# Fitting a minibinder to a Pseudomonadota heme-binding protein

The starting design is a 90-residue minibinder that lays its β-sheet across the helices of a heme-binding protein from Pseudomonadota, with a loop reaching toward one of the target's strands.

Target sequence: MALTVTTRHVTTDAARRATEAALEHARTLGISISVAVVDRGGAVLSLVRDNDAPFHTASIAEDKAATAASFGAPTAAFGEALHNMGPVVFHGILQRSRMAAFGGGLPIMHDDERVGGIGVSGGKAEQDEACARAGLDALKA

Starting binder: SDVQVEVYPNTAYPDTIVVFILVDDNLVSVNQRTDKPDEEAPAFVRKKDGKTPVKLKLKGSDGKDTDITVAVKDGYAYVDVDGKEYVRRL

Here is the predicted structure of the unmutated complex.
């Protein structure tokens, strides 16, 4: 039995690149957002709030990023799954800290491994996810 | 044991689904590639080869292991939980 494991995490440089791309996409949509990127463990690597985005969007973006990193799933899909699993599961899971069931969080994957998450808050759920997607697209090699 | 299965596109990545599996009070998720050389070929996620079904073990409330496999074929996801199959259209 091994005592330790090695895990891979998205880099700070990649987190900054994804953050800037998400912010740029928000400008093209005419919305103001917060963007968070977390590593595999849910620790914040980047958190930026546009001046016009309400302050609560920063913590929502972080929660979306952490949720997506934890489950390896878009937060929209996570929310739909919880809804269909019934109210006991829905409320039980969402009472946990740093869980968000709204669209706008996407997992960051590399070689079929979860390496982090990106979360966006400030627009409609679909717009937030589009901004998060633009962040991921900037990371493609 | 009570089992619920939910399957969605992973919109972050092409040709990928995410499967949420609830076994009693244990919620897990699995990403599975759906890569298709043609529409009839099965697609599986296992690192870079794409051929081996994803296998996952859970402890249920009774302390026994729960065997979960996920496979994709012909526009369907096949999720097996301890020999019981759940089929979802993609």
């Amino acid at each position: 039995m091994a005592l330790t494991v090695t895990t891979r995490h998205v880099t700070t440089d990649a987190a900054r690149r994804a953050t800037e791309a998400a912010l740029e996409h928000a400008r093209t949509l005419g919305i103001s957002i917060s963007v968070a990127v977390v590593d595999r463990g849910g620790a914040v690597l980047s958190l930026v709030r546009d001046n016009d985005a309400p302050f609560h969007t920063a913590s929502i973006a972080e929660d979306k990023a952490a949720t997506a990193a934890s489950f390896g799933a878009p937060t929209a899909a996570f929310g739909e799954a919880l809804h269909n699993m019934g109210p006991v599961v829905f409320h039980g899971i969402l009472q946990r800290s740093r869980m968000a069931a709204f669209g706008g969080g996407l997992p960051i994957m590399h070689d079929d491994e979860r390496v982090g998450g990106i979360g966006v808050s400030g627009g409609k759920a679909e717009q937030d996810e589009a901004c998060a997607r633009a962040g991921l697209d900037a990371l493609k090699a | 044991s009570d089992v619920q299965v939910e399957v969605y596109p992973n919109t972050a990545y092409p040709d990928t689904i995410v499967v949420f599996i609830l076994v009693d009070d244990n919620l897990v998720s699995v990403n599975q590639r759906t890569d298709k050389p043609d529409e009839e070929a099965p697609a599986f996620v296992r690192k870079k080869d794409g051929k081996t079904p994803v296998k996952l073990k859970l402890k249920g409330s009774d302390g026994k292991d729960t065997d979960i496999t996920v496979a994709v074929k012909d526009g369907y996801a096949y999720v097996d939980v301890d020999g019981k199959e759940y089929v979802r259209r993609l």

On the binder's first strand, Q4, E6 and Y8 follow the target helix that runs through E80, A81, N84 and M85. Binder F20, L22 and L27 cover a greasy patch including target F71, F78, M85 and I93. The loop holding binder T11, A12 and Y13 lies beside target L106 to M109, and binder R33 pairs with target D112.

All structures and outcomes here come from computation, and none has been checked at the bench. Each step makes substitutions in the best binder so far, the parent, and is compared with it.

## The loop and the face of the sheet

In step 1, Y13->F/V18->M is predicted to be very detrimental to binding. In the parent, Y13 rests against target P107, I108, M109 and L136 and hydrogen-bonds to the backbone of P107 and M109, while binder V18 touches target A73. The variant cannot be placed reliably. Phenylalanine lacks the hydroxyl for those bonds, and methionine may crowd A73, so either could be responsible.

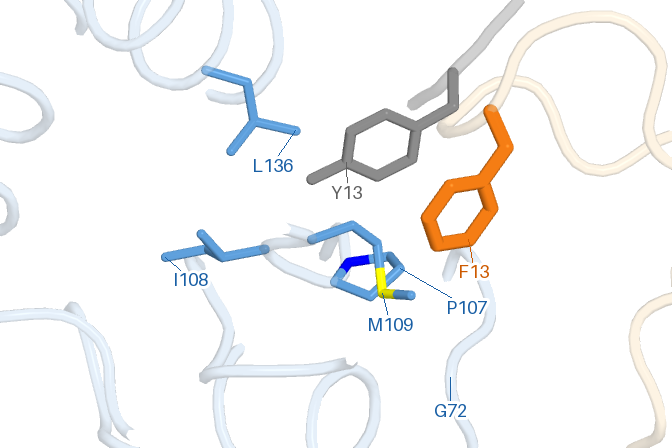
Y13->F beside target P107, I108, M109 and L136, with the old side chain gray, the new one orange and target residues blue. These views use one predicted model apiece and draw its polar contacts as dashes; the text goes by what most predictions agree on, which may be fewer bonds.

Predicted binding after P9->I/K47->R, step 2, is much weaker. Binder P9 only grazes target P74 and A77, and binder K47 only grazes target D112, yet the variant has no dependable pose. The contacts don't explain this.

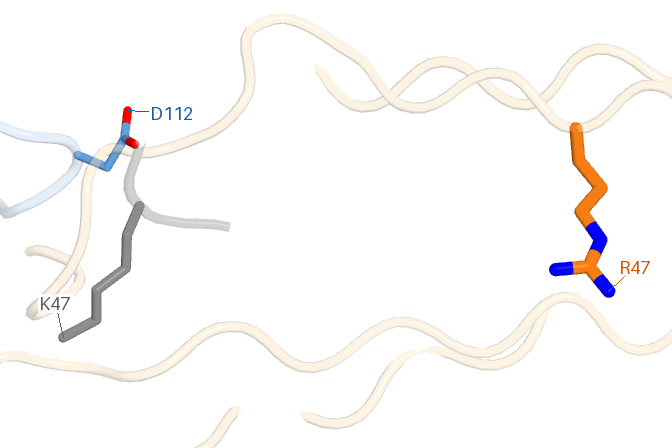
K47->R near target D112, with the variant laid onto the parent's pose.

Step 3 sets N10->F/F20->Y against the parent, and the predicted advantage goes heavily to the parent. Binder N10 hydrogen-bonds to the backbone of target G72, and binder F20 sits among target F71, A73, A77, F78 and A81. No convincing complex emerges. A tyrosine hydroxyl could be costly in such a nonpolar spot, though a bulky ring at position 10 is also a suspect.

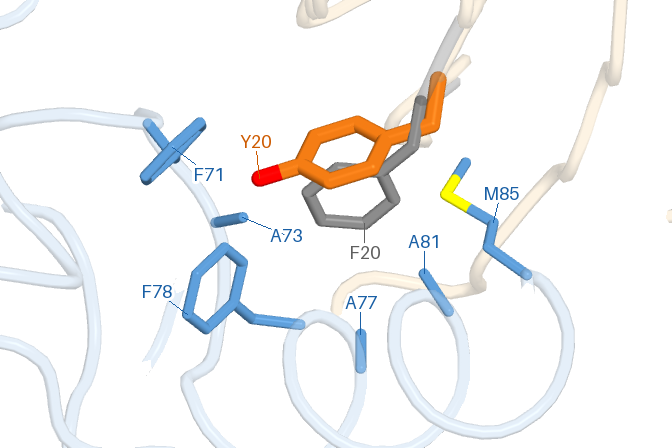
F20->Y among target F71, A73, A77, F78 and A81, with the variant laid onto the parent's pose.

## Charges at the rim and the loop backbone

With R33->M/K48->Y in step 4, binding is expected to decrease. Binder K48 has no lasting contact with the target, but binder R33 forms a salt bridge with target D112 that methionine cannot make. That loss is a plausible cause, although the variant's placement is too uncertain to confirm it.

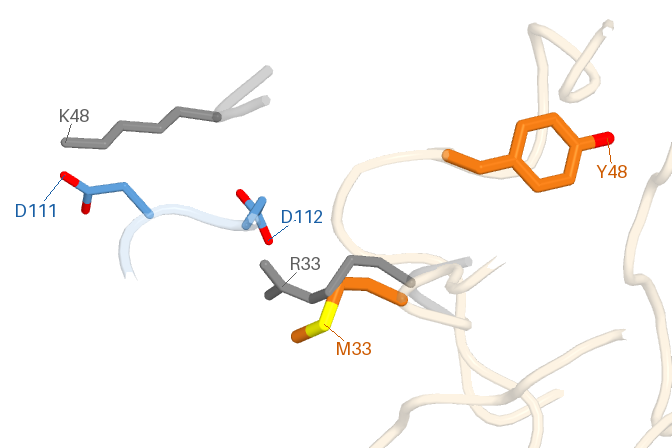
R33->M/K48->Y near target D111 and D112.

Applied in step 5, A12->G/P42->K is predicted to benefit binding. Binder A12 leaned on target L106 and P107, whereas G12 makes a backbone hydrogen bond to target K140. Binder P42 had no stable contact, and K42 forms a salt bridge with target E80. Nearby, binder T11 picks up target P74 and L106, while binder N10 loses its bond to target G72. Glycine's flexibility and the new charge pair could each contribute. This variant becomes the parent.

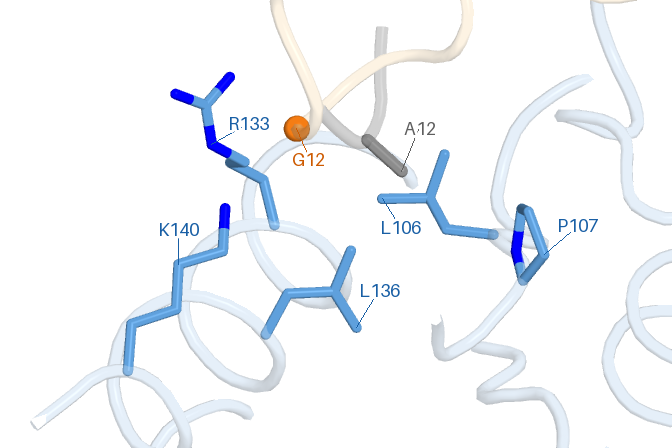
A12->G beside target L106, P107, R133, L136 and K140.

## The first strand along the target helix

Modelled binding after step 6, E6->Q/N10->V/L22->G, is stronger. Binder Q6 keeps the glutamate's hydrogen bond to target N84 and adds one to the backbone of target A81, as an amide can donate where a carboxylate cannot. Binder N10 had been only skimming the surface, and V10 settles against target P74 and P107. Binder G22 gives up most of the leucine's contact with target M85 and V89, while binder L27 gains target F78. The individual effects can't be separated, and all three substitutions carry forward.

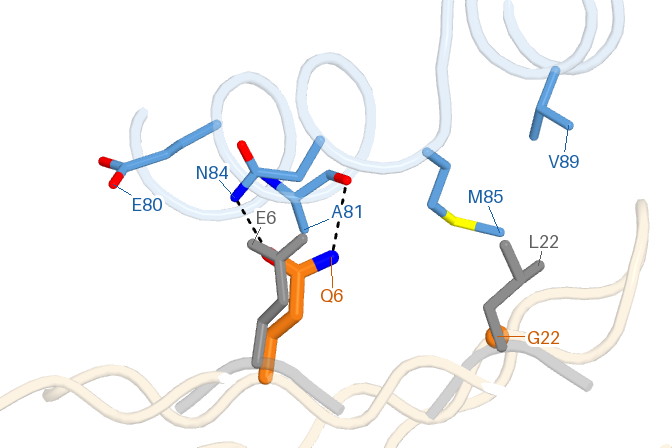
E6->Q/L22->G near target A81, N84, M85 and V89.

Step 7, Q6->A/Y8->L versus the parent, is a predicted tie. Both binder positions lose their hydrogen bonds to target A81 and N84, though A6 still touches A81 and L8 still covers target A77 and E80. Binder Q4 and R46 now bond to the backbone of target M85, and binder F44 meets target E80, which may compensate. The parent stays.

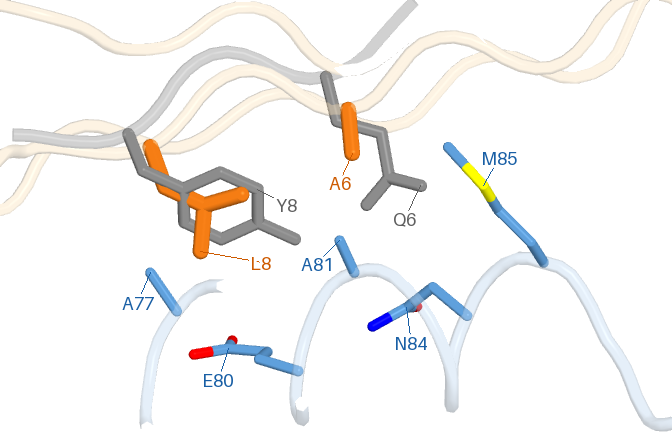
Q6->A/Y8->L along target A77, E80, A81 and N84.

Under Q6->M/T11->V in step 8, binding is expected to stay about level. Binder M6 trades hydrogen bonds for nonpolar contact along target A81, N84 and M85. Binder V11 loses threonine's bond to target E129 but stays against E129 and L106 and reaches target P74. These polar bonds appear replaceable by similarly sized nonpolar groups, and the parent is kept.

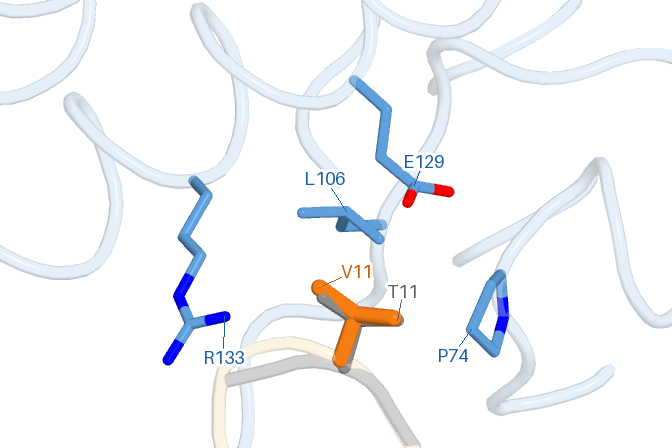
T11->V among target P74, L106, E129 and R133.

## The hydrophobic patch and the loop

In step 9, F20->W/L27->M is predicted to harm binding badly. The parent's F20 and L27 both touch target F71 and F78, with L27 extending to target M85 and I93. Both replacements are hydrophobic, yet the model finds no trustworthy pose. Shape probably matters here, since tryptophan is bulkier and methionine is more flexible and unbranched.

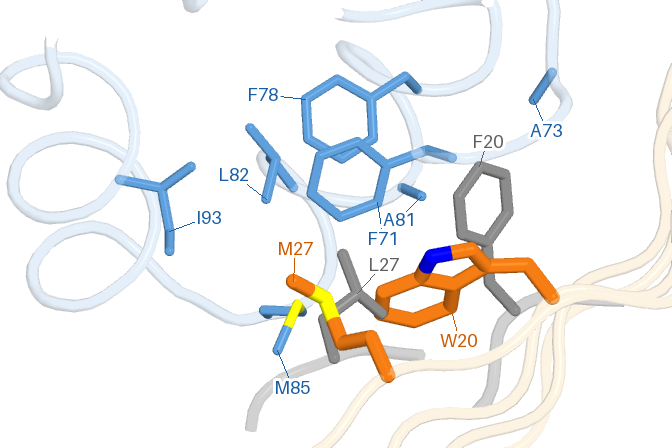
F20->W/L27->M against target F71, F78, A81, M85 and I93.

Computed binding after step 10, Q6->K/Y13->L/R88->E, is far weaker. Binder R88 lies near target R114, so glutamate would seem to relieve a repulsion. However, leucine cannot keep binder Y13's bond to the backbone of target M109, and lysine replaces the amide that bonds to target A81 and N84. With the pose unresolved, any benefit of the charge swap remains unknown.

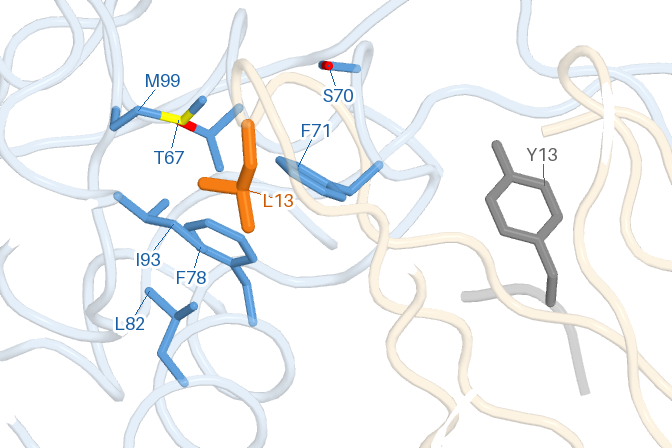
Y13->L with target F71, F78, L82 and I93 drawn, the variant laid onto the parent's pose.

Step 11 compares Y8->F/T11->F with the parent, and the prediction favors the parent. Binder F8 still lies over target A77, E80 and A81, without the tyrosine's hydrogen bonds. Binder F11 leaves target E129 and rests on target L106 and R133, and binder V10 loses target P74. Since variants with L8 or V11 also shed those bonds and held level, the bulk at position 11 is the likelier problem.

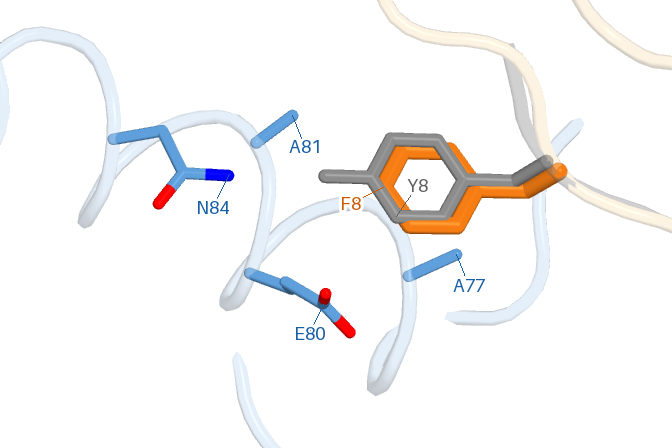
Y8->F beside target A77, E80, A81 and N84.

With G12->A/Y13->L/G22->L in step 12, binding is expected to fall sharply. Binder A12 loses the bond to target K140. Binder L13 just brushes target L136, whereas tyrosine also engaged target I108, M109 and K140. Binder L22 regains target M85 and V89, but binder Q4 and Q6 let go of target N84. Positions 12 and 22 merely return to their starting residues, which points toward the missing tyrosine without isolating it.

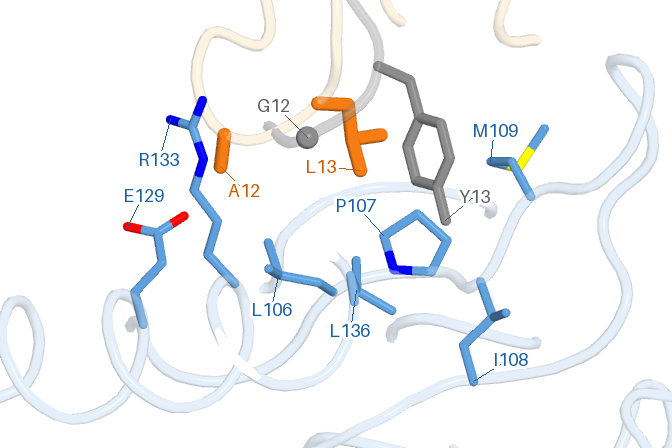
G12->A/Y13->L near target P107, I108, M109 and L136.

## The ends of the interface

Applied in step 13, Q4->M/T34->I is predicted to help binding. Binder Q4 hydrogen-bonded to the backbone of target N84 and touched M85, and M4 lies against both, which suits a flexible nonpolar chain. Binder position 34 makes no persistent target contact before or after. Binder S29 also gains hydrogen bonds to target R114. Methionine is the more direct explanation, but I34 could act indirectly. This variant is the new parent.

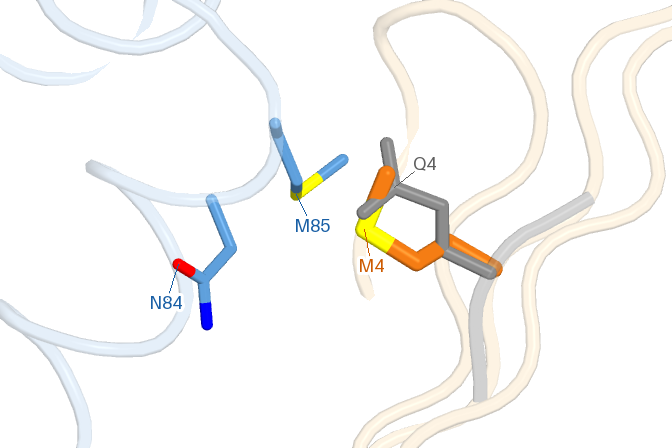
Q4->M against target N84 and M85.

Predicted binding after step 14, T11->Y/Y13->M/F44->S, is weaker. Binder Y11 moves from target L106 and E129 to R133, L136 and D137, hydrogen-bonding to target D137 and K140. Binder M13 touches target L139 and K140 but abandons I108 and M109, and binder G12 loses its bond to K140. Binder S44 drops the phenylalanine's contact with target N84. The loop seems to be drawn off the target strand, and the new contacts, including a salt bridge from binder K84 to target D112, apparently don't make up for it.

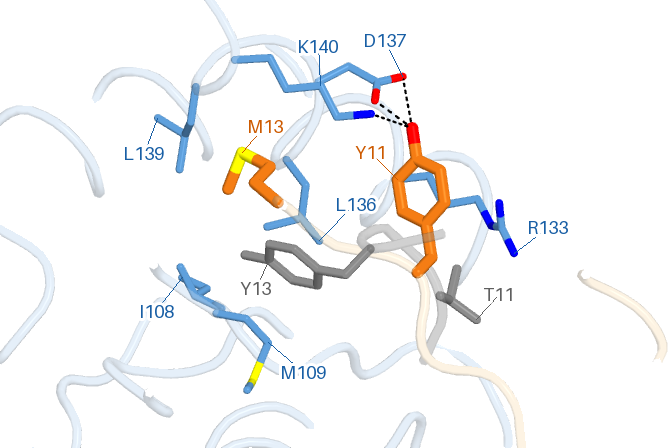
T11->Y/Y13->M near target I108, M109, L136, D137 and K140, with the old binder laid onto the new pose.

## The middle strands and their flanks

For step 15, F20->M/L27->D/V30->T versus the parent, the predicted advantage lies strongly with the parent. Binder V30 hardly reaches target R114, but the other substitutions remove a ring and introduce a charge where the binder covers target F71 and F78. The variant gets no reliable placement. Burying aspartate against nonpolar residues would be expensive, making it a leading suspect.

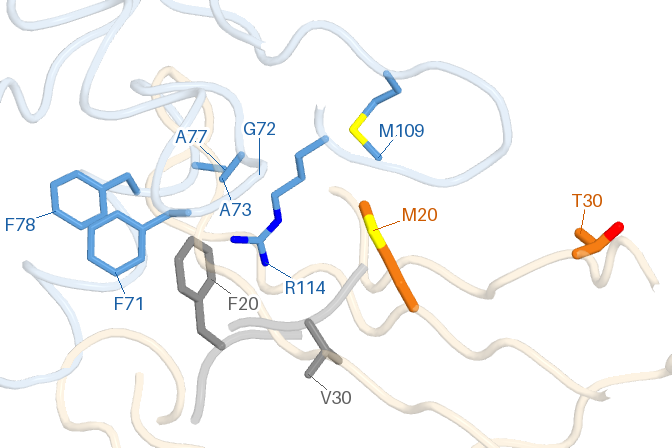
F20->M/V30->T near target F71, A73, F78 and R114, with the variant laid onto the parent's pose.

With Q6->L/R88->W in step 16, binding is expected to decline. Binder L6 touches target A81 and N84 without hydrogen-bonding, and binder M4 loses N84. Binder W88 removes the like charge near target R114 but finds no regular partner. Variants with A6 or M6 held level without those bonds, so the cause is unclear.

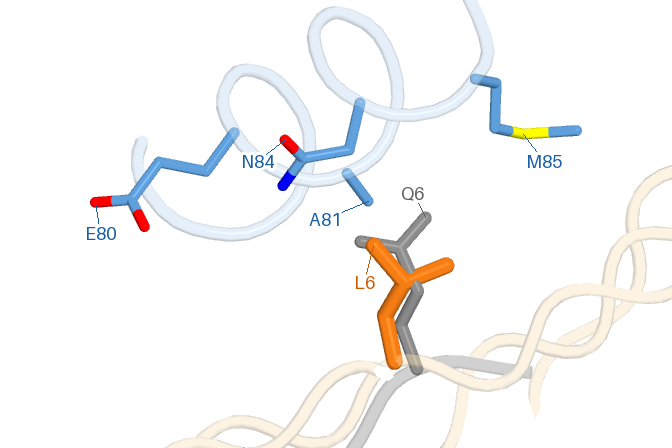
Q6->L along target E80, A81, N84 and M85.

In step 17, L27->R/R33->Q is predicted to be strongly detrimental to binding. Arginine brings a charge to the binder position facing target F71, F78, M85 and I93, while glutamine cannot keep binder R33's salt bridge to target D112. The pose becomes uncertain, and both substitutions could contribute.

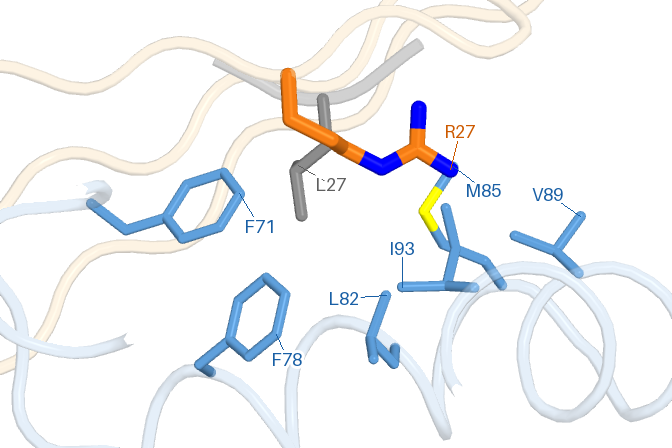
L27->R facing target F71, F78, M85 and I93.

## The complete interface

The best design overall comes from step 13 and carries Q4->M/E6->Q/N10->V/A12->G/L22->G/T34->I/P42->K. It is predicted to bind far better than the start, with a confidently modelled interface.

Final binder: SDVMVQVYPVTGYPDTIVVFIGVDDNLVSVNQRIDKPDEEAKAFVRKKDGKTPVKLKLKGSDGKDTDITVAVKDGYAYVDVDGKEYVRRL

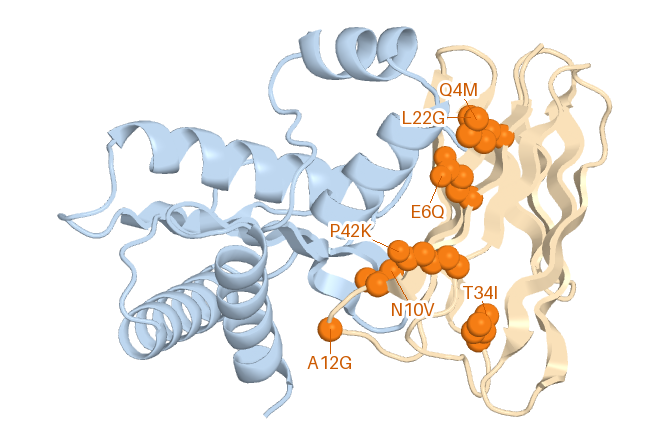
The whole final complex, with the target pale blue, the binder pale orange and side chains that differ from the start as orange spheres.

Substitutions were always made in groups, so preferences at single positions are inferences. The predictions favor keeping binder F20 and L27 over the target's F71/F78 patch, and binder Y13 against target I108, M109 and L136, with its hydroxyl available to the M109 backbone. Every variant that replaces one of these scores below its parent. In the rest of the loop, they favor compact binder residues: valine at 10, threonine or valine at 11, and glycine at 12.

Along the target helix, the predictions favor binder M4, Q6 and Y8, with some latitude at 6 and 8, and they tolerate glycine at 22. At the rim, they favor positive binder side chains, R33 opposite target D112 and K42 opposite target E80. They argue against a charge at binder position 27, a larger or more polar ring at 20, an aromatic at 11, and giving up the tyrosine at 13.